# Tuning a minibinder against a CheX-like domain

The target is a chemotaxis phosphatase CheX-like domain-containing protein from a Betaproteobacteria bacterium, and the sequence may cover just one domain.

Target sequence: MIQSHEIEARLSGVWEALARESREFRLVLDVQPSPVSDGERRIVLPVGLDDPSHRAGVALVISHEDAETLASVMFDLAPAALEQSDIDDACAEACNVFSGCLVEYLPSGYLADIGLPEAMALEGYRKVSLASGVKALFEASQHDRRLAVILFDPMSGFRPGEVA

Starting binder, 89 residues: MRIREILEKLRALFGEISEEFVDLAEKVAEEVLKALEEKGIKYIRLKIFLPGNSDFQLAFLRIRTPTRTIRVSLIYYPNQDTISLRIRI

In silico complex, binder last:
């Protein structure tokens, strides 16, 4: 099993490569997730596992400011030239790349199928995070700029949207 | 950026990893070219991330036509020896 400090370093390296900015991700030992608000974007993707009765998930929670920085770097566009779809695309790609790091934190023996990232409204995200167990929360927030990636517990099942 | 240049960059970026990846990259390029020939092009943007100390390689291609944006993402996860190909039209 990979150690948390290794995942922290990989996540930090991913952000630096994508956004040309140093941020240090750290595992949050208190399993209470940081609050989310209208000041952030939420991108969620499912992770399929070999056992179809188990499903994991990854979320990226990112401030509007950091999302703009990411999009500006990713597409070589000045912030004033960004469209909303540019920012959505950049956040989705970051979520994809972060997911590659996070799936290695799953118990050994799982083969992970990283699914498609989707933006999630605040109320939907609150329902998903309450219904799902948090396996790990890695945070690199600075001041009002929220930046976190969350791995949801595969044993409890990841169920985006309404619980059926 | 010209379509031929895009194909060459995709092949160069991922073709040195394995022959299977070359085949995948070429199939992606063919589908993108087919879509472009049918729609016209406003712009093409290709961004490649090859960080020396990172555990990923990413090529992200955006193509804007009068009616839509075609998005192609190729991600290599070296530690998992896994290639992720995504196309959104």
């Amino acid at each position: 099993m990979i150690q948390s400090h290794e995942i922290e370093a990989r996540l930090s390296g991913v952000w630096e490569a994508l956004a040309r900015e140093s941020r240090e991700f750290r595992l949050v030992l208190d399993v209470q997730p940081s609050p989310v608000s209208d000041g952030e974007r939420r991108i969620v993707l499912p992770v399929g596992l070999d056992d179809p009765s188990h499903r994991a998930g990854v979320a990226l929670v990112i401030s509007h400011e950091d999302a703009e920085t990411l999009a500006s770097v990713m597409f070589d566009l000045a912030p004033a030239a960004l469209e909303q779809s540019d920012i959505d695309d950049a956040c989705a790609e970051a979520c994809n790349v972060f997911s590659g790091c996070l799936v290695e934190y799953l118990p050994s023996g799982y083969l992970a199928d990283i699914g498609l990232p989707e933006a999630m409204a605040l109320e939907g995200y609150r329902k998903v995070s309450l219904a799902s167990g948090v396996k790990a929360l890695f945070e690199a927030s600075q001041h009002d700029r929220r930046l976190a990636v969350i791995l949801f517990d595969p044993m409890s099942g990841f169920r985006p949207g309404e619980v059926a | 950026m010209r379509i031929r240049e895009i194909l060459e960059k995709l092949r160069a970026l991922f073709g040195e990893i394995s022959e299977e990846f070359v085949d995948l990259a070429e199939k992606v390029a063919e589908e993108v070219l087919k879509a472009l020939e049918e729609k016209g092009i406003k712009y093409i943007r290709l961004k490649i991330f090859l960080p020396g100390n990172s555990d990923f390689q990413l090529a992200f291609l955006r193509i804007r036509t009068p009616t839509r944006t075609i998005r192609v993402s190729l991600i290599y996860y070296p530690n998992q020896d896994t290639i992720s190909l995504r196309i959104r039209i």

The site is mostly helical. It includes a hydrophobic patch (target V14, A17, L18, M74, F75), an acidic stretch (D86, D89, E93), and the surface around N96 and G100, beside a loop bearing I114 to L116. The binder covers it with a four-stranded sheet.

All structures and binding outcomes here come from computation, not experiment. Each mutant is compared with the reference, meaning the best design so far, and substitutions always refer to the binder.

## 1. N79F

When you put N79F into the binder, predicted affinity for the target rises. The loop asparagine only grazes target R10 and E104, whereas phenylalanine lies against V103, E104, G109 and Y110. Binder Q80 trades its hydrogen bond to target E104 for one to the A112 backbone. The ring probably helps by covering surface that asparagine leaves exposed. This mutant becomes the reference.

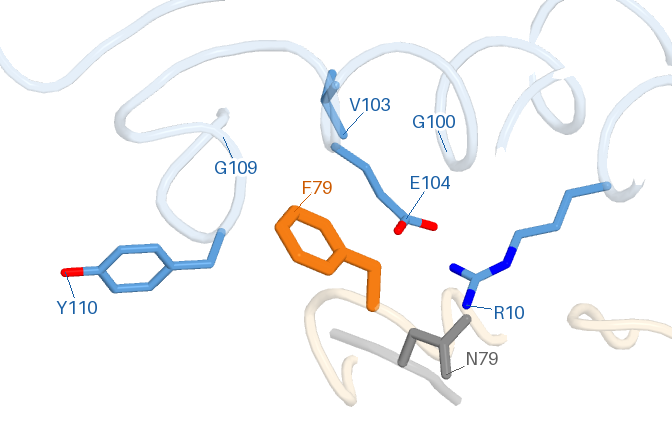
N79F near target V103, E104, G109 and Y110, with the old side chain gray, the new one orange and target residues blue. The close-ups each come from a single predicted structure, whose polar contacts are dashed; the text goes by what most predictions agree on, which may be fewer bonds.

## 2. I75F/R86K

With I75F/R86K, predicted affinity falls sharply, and no reliable bound arrangement emerges. In the reference, I75 on strand 3 rests against target N96, while R86 on strand 4 hydrogen bonds to N96 and the I114 and G115 backbone. Phenylalanine may crowd this spot, and lysine has fewer hydrogen-bond donors than arginine, but the effects cannot be separated. Both are dropped.

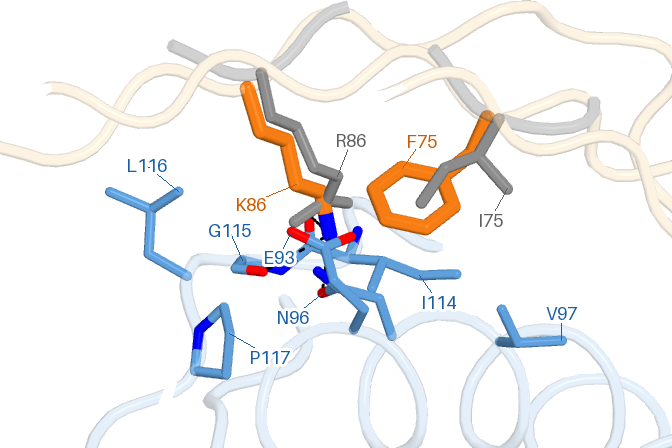
I75F and R86K around target N96, V97, I114 and G115.

## 3. R45T/R62Y/R88Y

My guess from the prediction is that R45T/R62Y/R88Y weakens binding. On strand 2, R62 forms salt bridges with target D86 and D89; tyrosine hydrogen bonds to D86 but has no charge. On strand 4, Y88 swaps a salt bridge to target D89 for a hydrogen bond to N96. Position 45 has little contact either way. Removing positive charge opposite the acidic stretch is a plausible cause, and the reference stays.

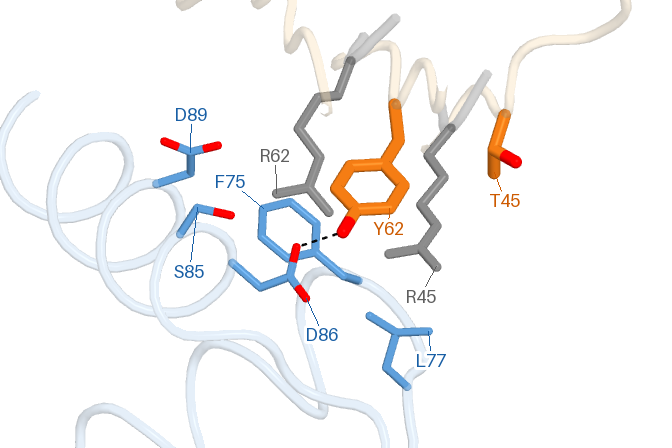
R62Y and R45T with target F75, L77, D86 and D89.

## 4. Y77K

When you put Y77K into the binder, predicted affinity drops steeply, leaving no trustworthy model of the complex. Y77, on strand 3, lies over target G100 and I114 and hydrogen bonds to the N96 backbone. Glycine leaves room for a flat ring to approach the helix, a fit that flexible, charged lysine presumably cannot reproduce. Tyrosine stays.

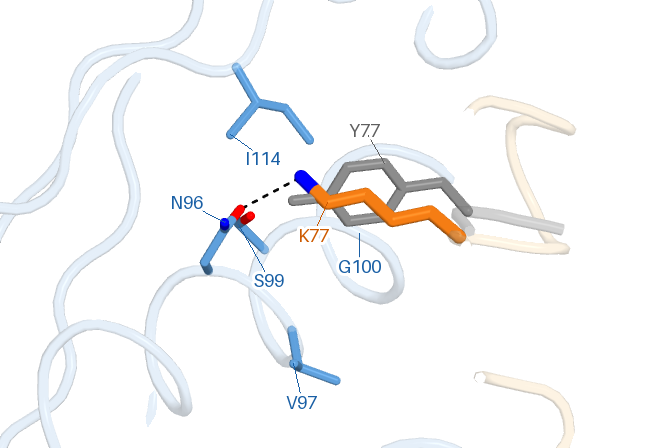
Y77K beside target N96, G100 and I114.

## 5. F49Y/D55W

With F49Y/D55W, modelled affinity falls. F49, on strand 1, sits against target L18 and M74, and loop residue D55 just brushes R10. Neither replacement holds a consistent contact, and binder P51 loses target A17. A hydroxyl may be unwelcome in the hydrophobic patch, though the bulky tryptophan could also be responsible. Neither is kept.

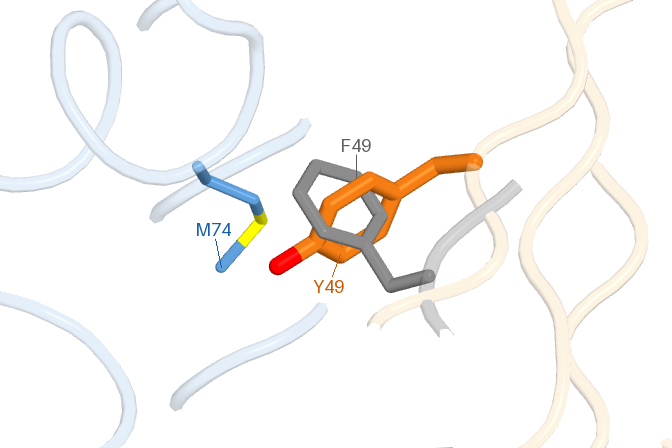
F49Y near target M74, with the old binder overlaid on the new pose.

## 6. I75W

I expect from the model that I75W weakens binding. Tryptophan touches target N96 just as isoleucine does, but binder Y77 loses its hydrogen bond to the N96 backbone, and binder F60 loses contact with target D89. The larger side chain seems to disturb how its neighbours sit, so isoleucine remains.

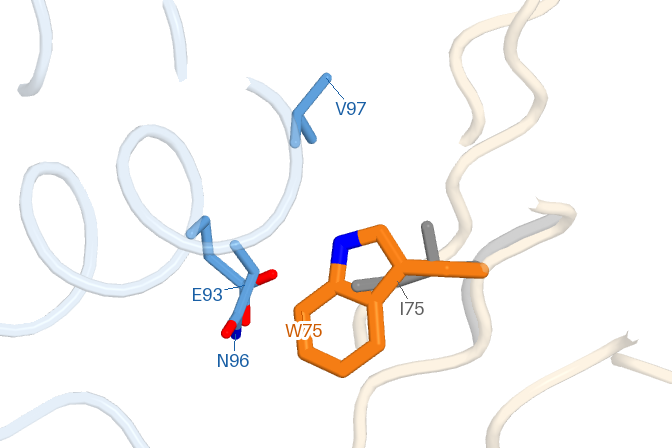
I75W facing target E93, N96 and V97.

## 7. R62Y

When you put R62Y in alone, predicted affinity falls sharply. Tyrosine still touches target F75 and hydrogen bonds to D86, but the salt bridges to D86 and D89 disappear. A new bridge from binder R64 to target D86 does not make up for it, suggesting that position 62 itself needs the charge. The contacts do not clearly explain why mutant 3 suffers less. Arginine stays.

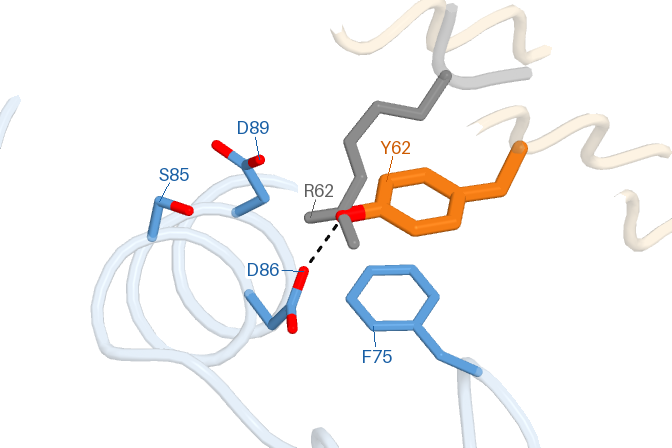
R62Y with target F75, S85, D86 and D89.

## 8. R62L/S73Y

With R62L/S73Y, computed affinity drops steeply, and the binder cannot be placed with confidence. Leucine cannot form the salt bridges of R62. On strand 3, a bulky ring replaces the small serine that hydrogen bonds to target E93. The result fits a need for charge at 62, but says little about S73Y alone. Both are discarded.

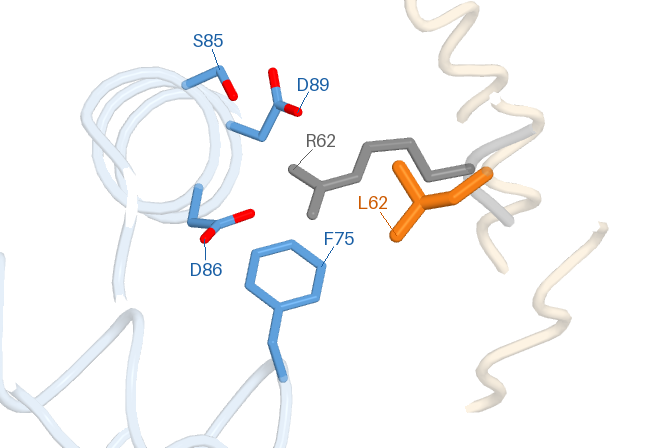
R62L near target D86 and D89, with the mutant overlaid on the earlier design's pose.

## 9. Y77R

My reading of the prediction is that Y77R weakens binding. Arginine hydrogen bonds to target N96 and touches I114, but gives up the tyrosine's contact with G100. Its flat guanidinium may imitate a ring better than lysine does, which would explain the smaller penalty. The reference is unchanged.

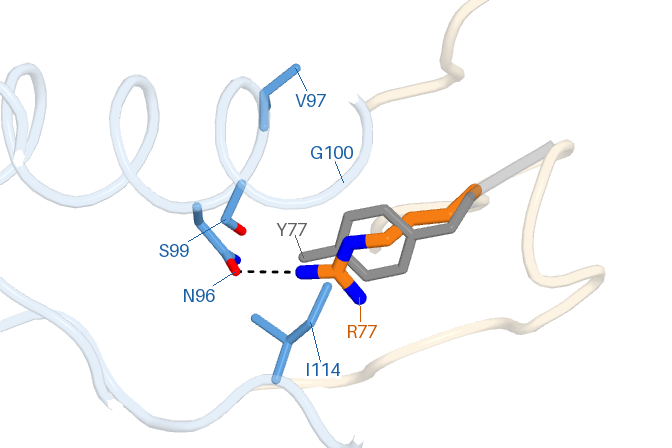
Y77R beside target N96, G100 and I114.

## 10. S84R/R86Q

When you put S84R/R86Q into strand 4, predicted affinity rises. S84 has no lasting target contact, whereas arginine reaches D113 for a salt bridge. Q86 keeps the hydrogen bonds to target N96 and the G115 backbone, though it lets go of I114. Binder R88 also loses its bridge to target D89. Position 86 apparently can do without a charge here, but credit belongs to the pair, and both carry forward.

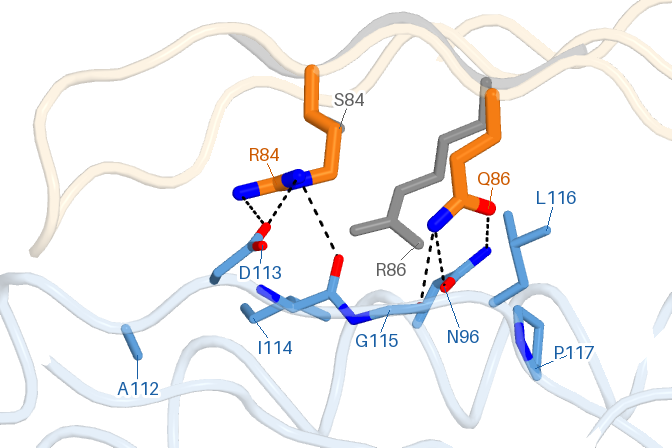
S84R and R86Q with target N96, D113, G115 and L116.

## 11. F49L/I75N/Q86L

With F49L/I75N/Q86L, predicted affinity falls sharply, and no dependable pose is found. Leucine offers target L18 and M74 less surface than F49 does, asparagine makes position 75 polar, and L86 has no side-chain hydrogen bonds to offer target N96 or G115. Any of these could matter, and none is kept.

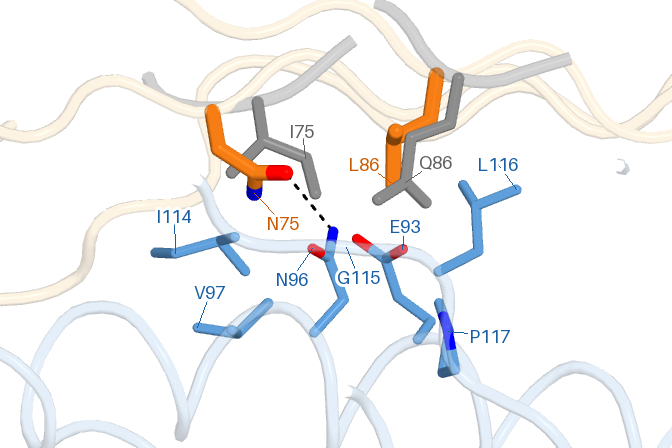
I75N and Q86L around target N96, V97, G115 and L116.

## 12. K47Y/R84I

Going by the model, K47Y/R84I weakens binding greatly. Position 47, on strand 1, shifts its contact from target M74 to F75. I84 touches target I114 but forfeits the salt bridge to D113. Further off, binder F79 leaves target E104, G109 and Y110 for R10, so the damage may involve a wider shift in seating. The reference stands.

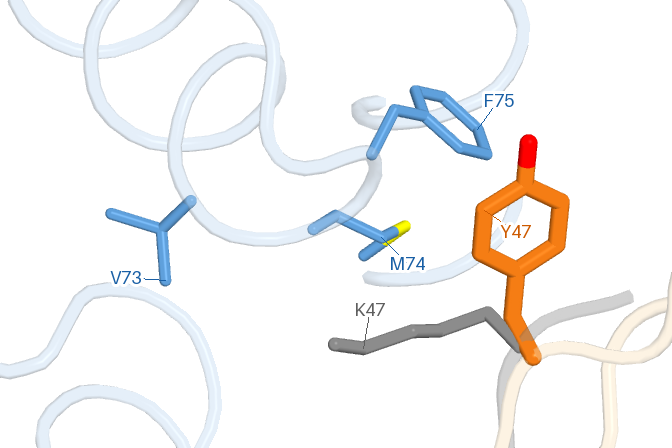
K47Y beside target V73, M74 and F75.

## 13. M1S/I44E

When you put M1S/I44E into the binder, predicted affinity rises sharply. Neither the N-terminal residue nor position 44 on strand 1 has a consistent target contact, before or after. Elsewhere, binder P51 moves from target A17 to L18, N53 hydrogen bonds to the target G13 backbone, and D55 settles against target R10. The effect is presumably indirect, and the contacts do not explain its size. This is the new reference.

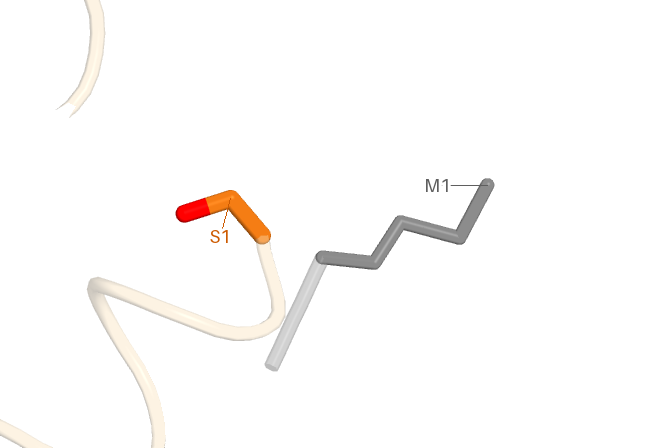
M1S with the old binder overlaid on the new pose, and no target residue close enough to draw.

## 14. K47D/P51A/Q80R

With K47D/P51A/Q80R, predicted affinity rises. In the loop, R80 keeps the contact with target Y110, adds a salt bridge to E104, and hydrogen bonds to the G109 backbone in place of A112. D47 sits closer to target F75 than lysine does, while A51 largely withdraws from L18. Binder I75 and Y77 gain contact with target V97, though D55 loses a salt bridge to R10. The new charge pair at 80 is an appealing explanation, but it is not isolated. All three carry forward.

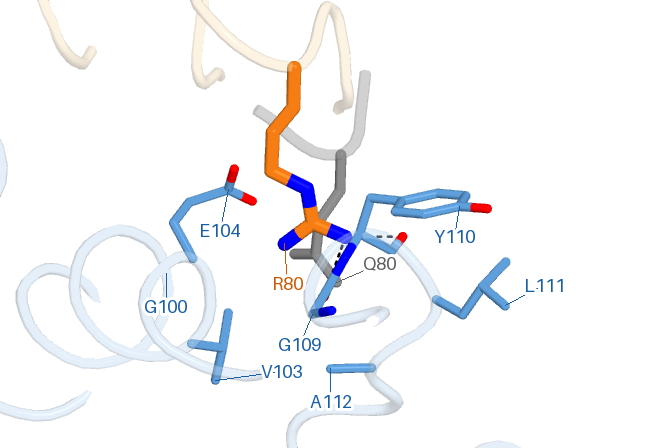
Q80R with target E104, G109, Y110 and A112.

## 15. F14H

My guess from the prediction is that F14H leaves binding about unchanged. F14, on the binder's first helix, leans against target R20, and histidine hydrogen bonds to it instead. Binder D55 regains its bridge to target R10. The two ways of meeting R20 seem roughly equivalent, and phenylalanine stays.

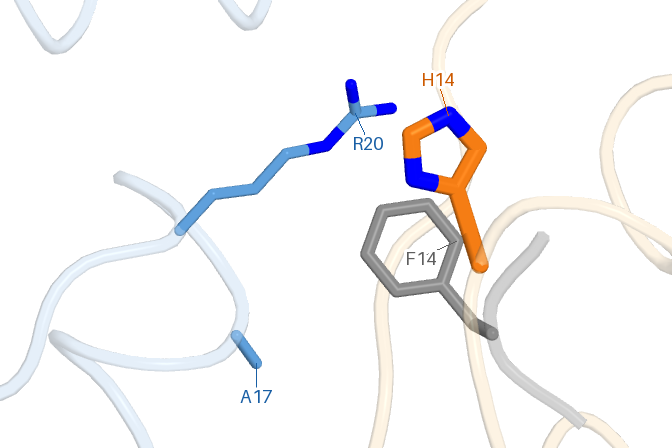
F14H near target A17 and R20.

## 16. L58Y

When you put L58Y into the binder, predicted affinity holds about level. Leucine on strand 2 touches target V97; tyrosine also reaches L18 and M74 and hydrogen bonds to E93. Binder Y77 loses its contact with target V97, which may offset the gain. The reference is retained.

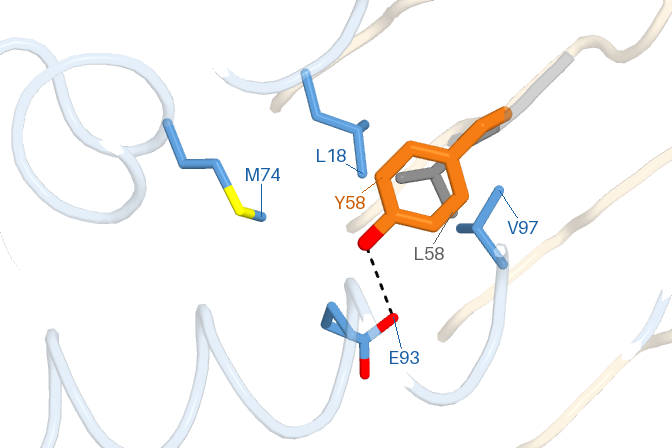
L58Y among target L18, M74, E93 and V97.

## What the predictions favor

The best design is mutant 14, which carries M1S/I44E/K47D/P51A/N79F/Q80R/S84R/R86Q. It has a confidently modelled interface and is predicted to bind far better than the start.

Final sequence: SRIREILEKLRALFGEISEEFVDLAEKVAEEVLKALEEKGIKYERLDIFLAGNSDFQLAFLRIRTPTRTIRVSLIYYPFRDTIRLQIRI

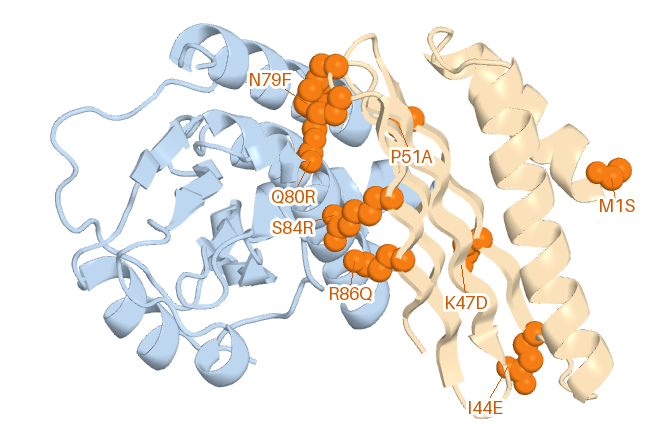
The final complex, with the target pale blue, the binder pale orange and side chains that differ from the start as orange spheres.

Over the hydrophobic patch, the best design keeps binder F49, F56 and F60, although none is tested alone. Opposite the acidic stretch, the predictions favor arginine at 62, accompanied by binder R64, R71 and R88.

Around target N96, V97 and G100, they favor a compact isoleucine at 75 and tyrosine at 77. Binder R84 and Q86, adopted together, both hydrogen bond to target N96 in the final model. Near target E104, the predictions favor phenylalanine at 79, with arginine at 80 as part of a successful combination. Positions 14 and 58 each tolerate the alternative tried, and positions away from the interface can matter too.

The predictions argue against removing the charge at 62, putting a large ring at 75, or replacing the tyrosine at 77 with a flexible, positively charged side chain.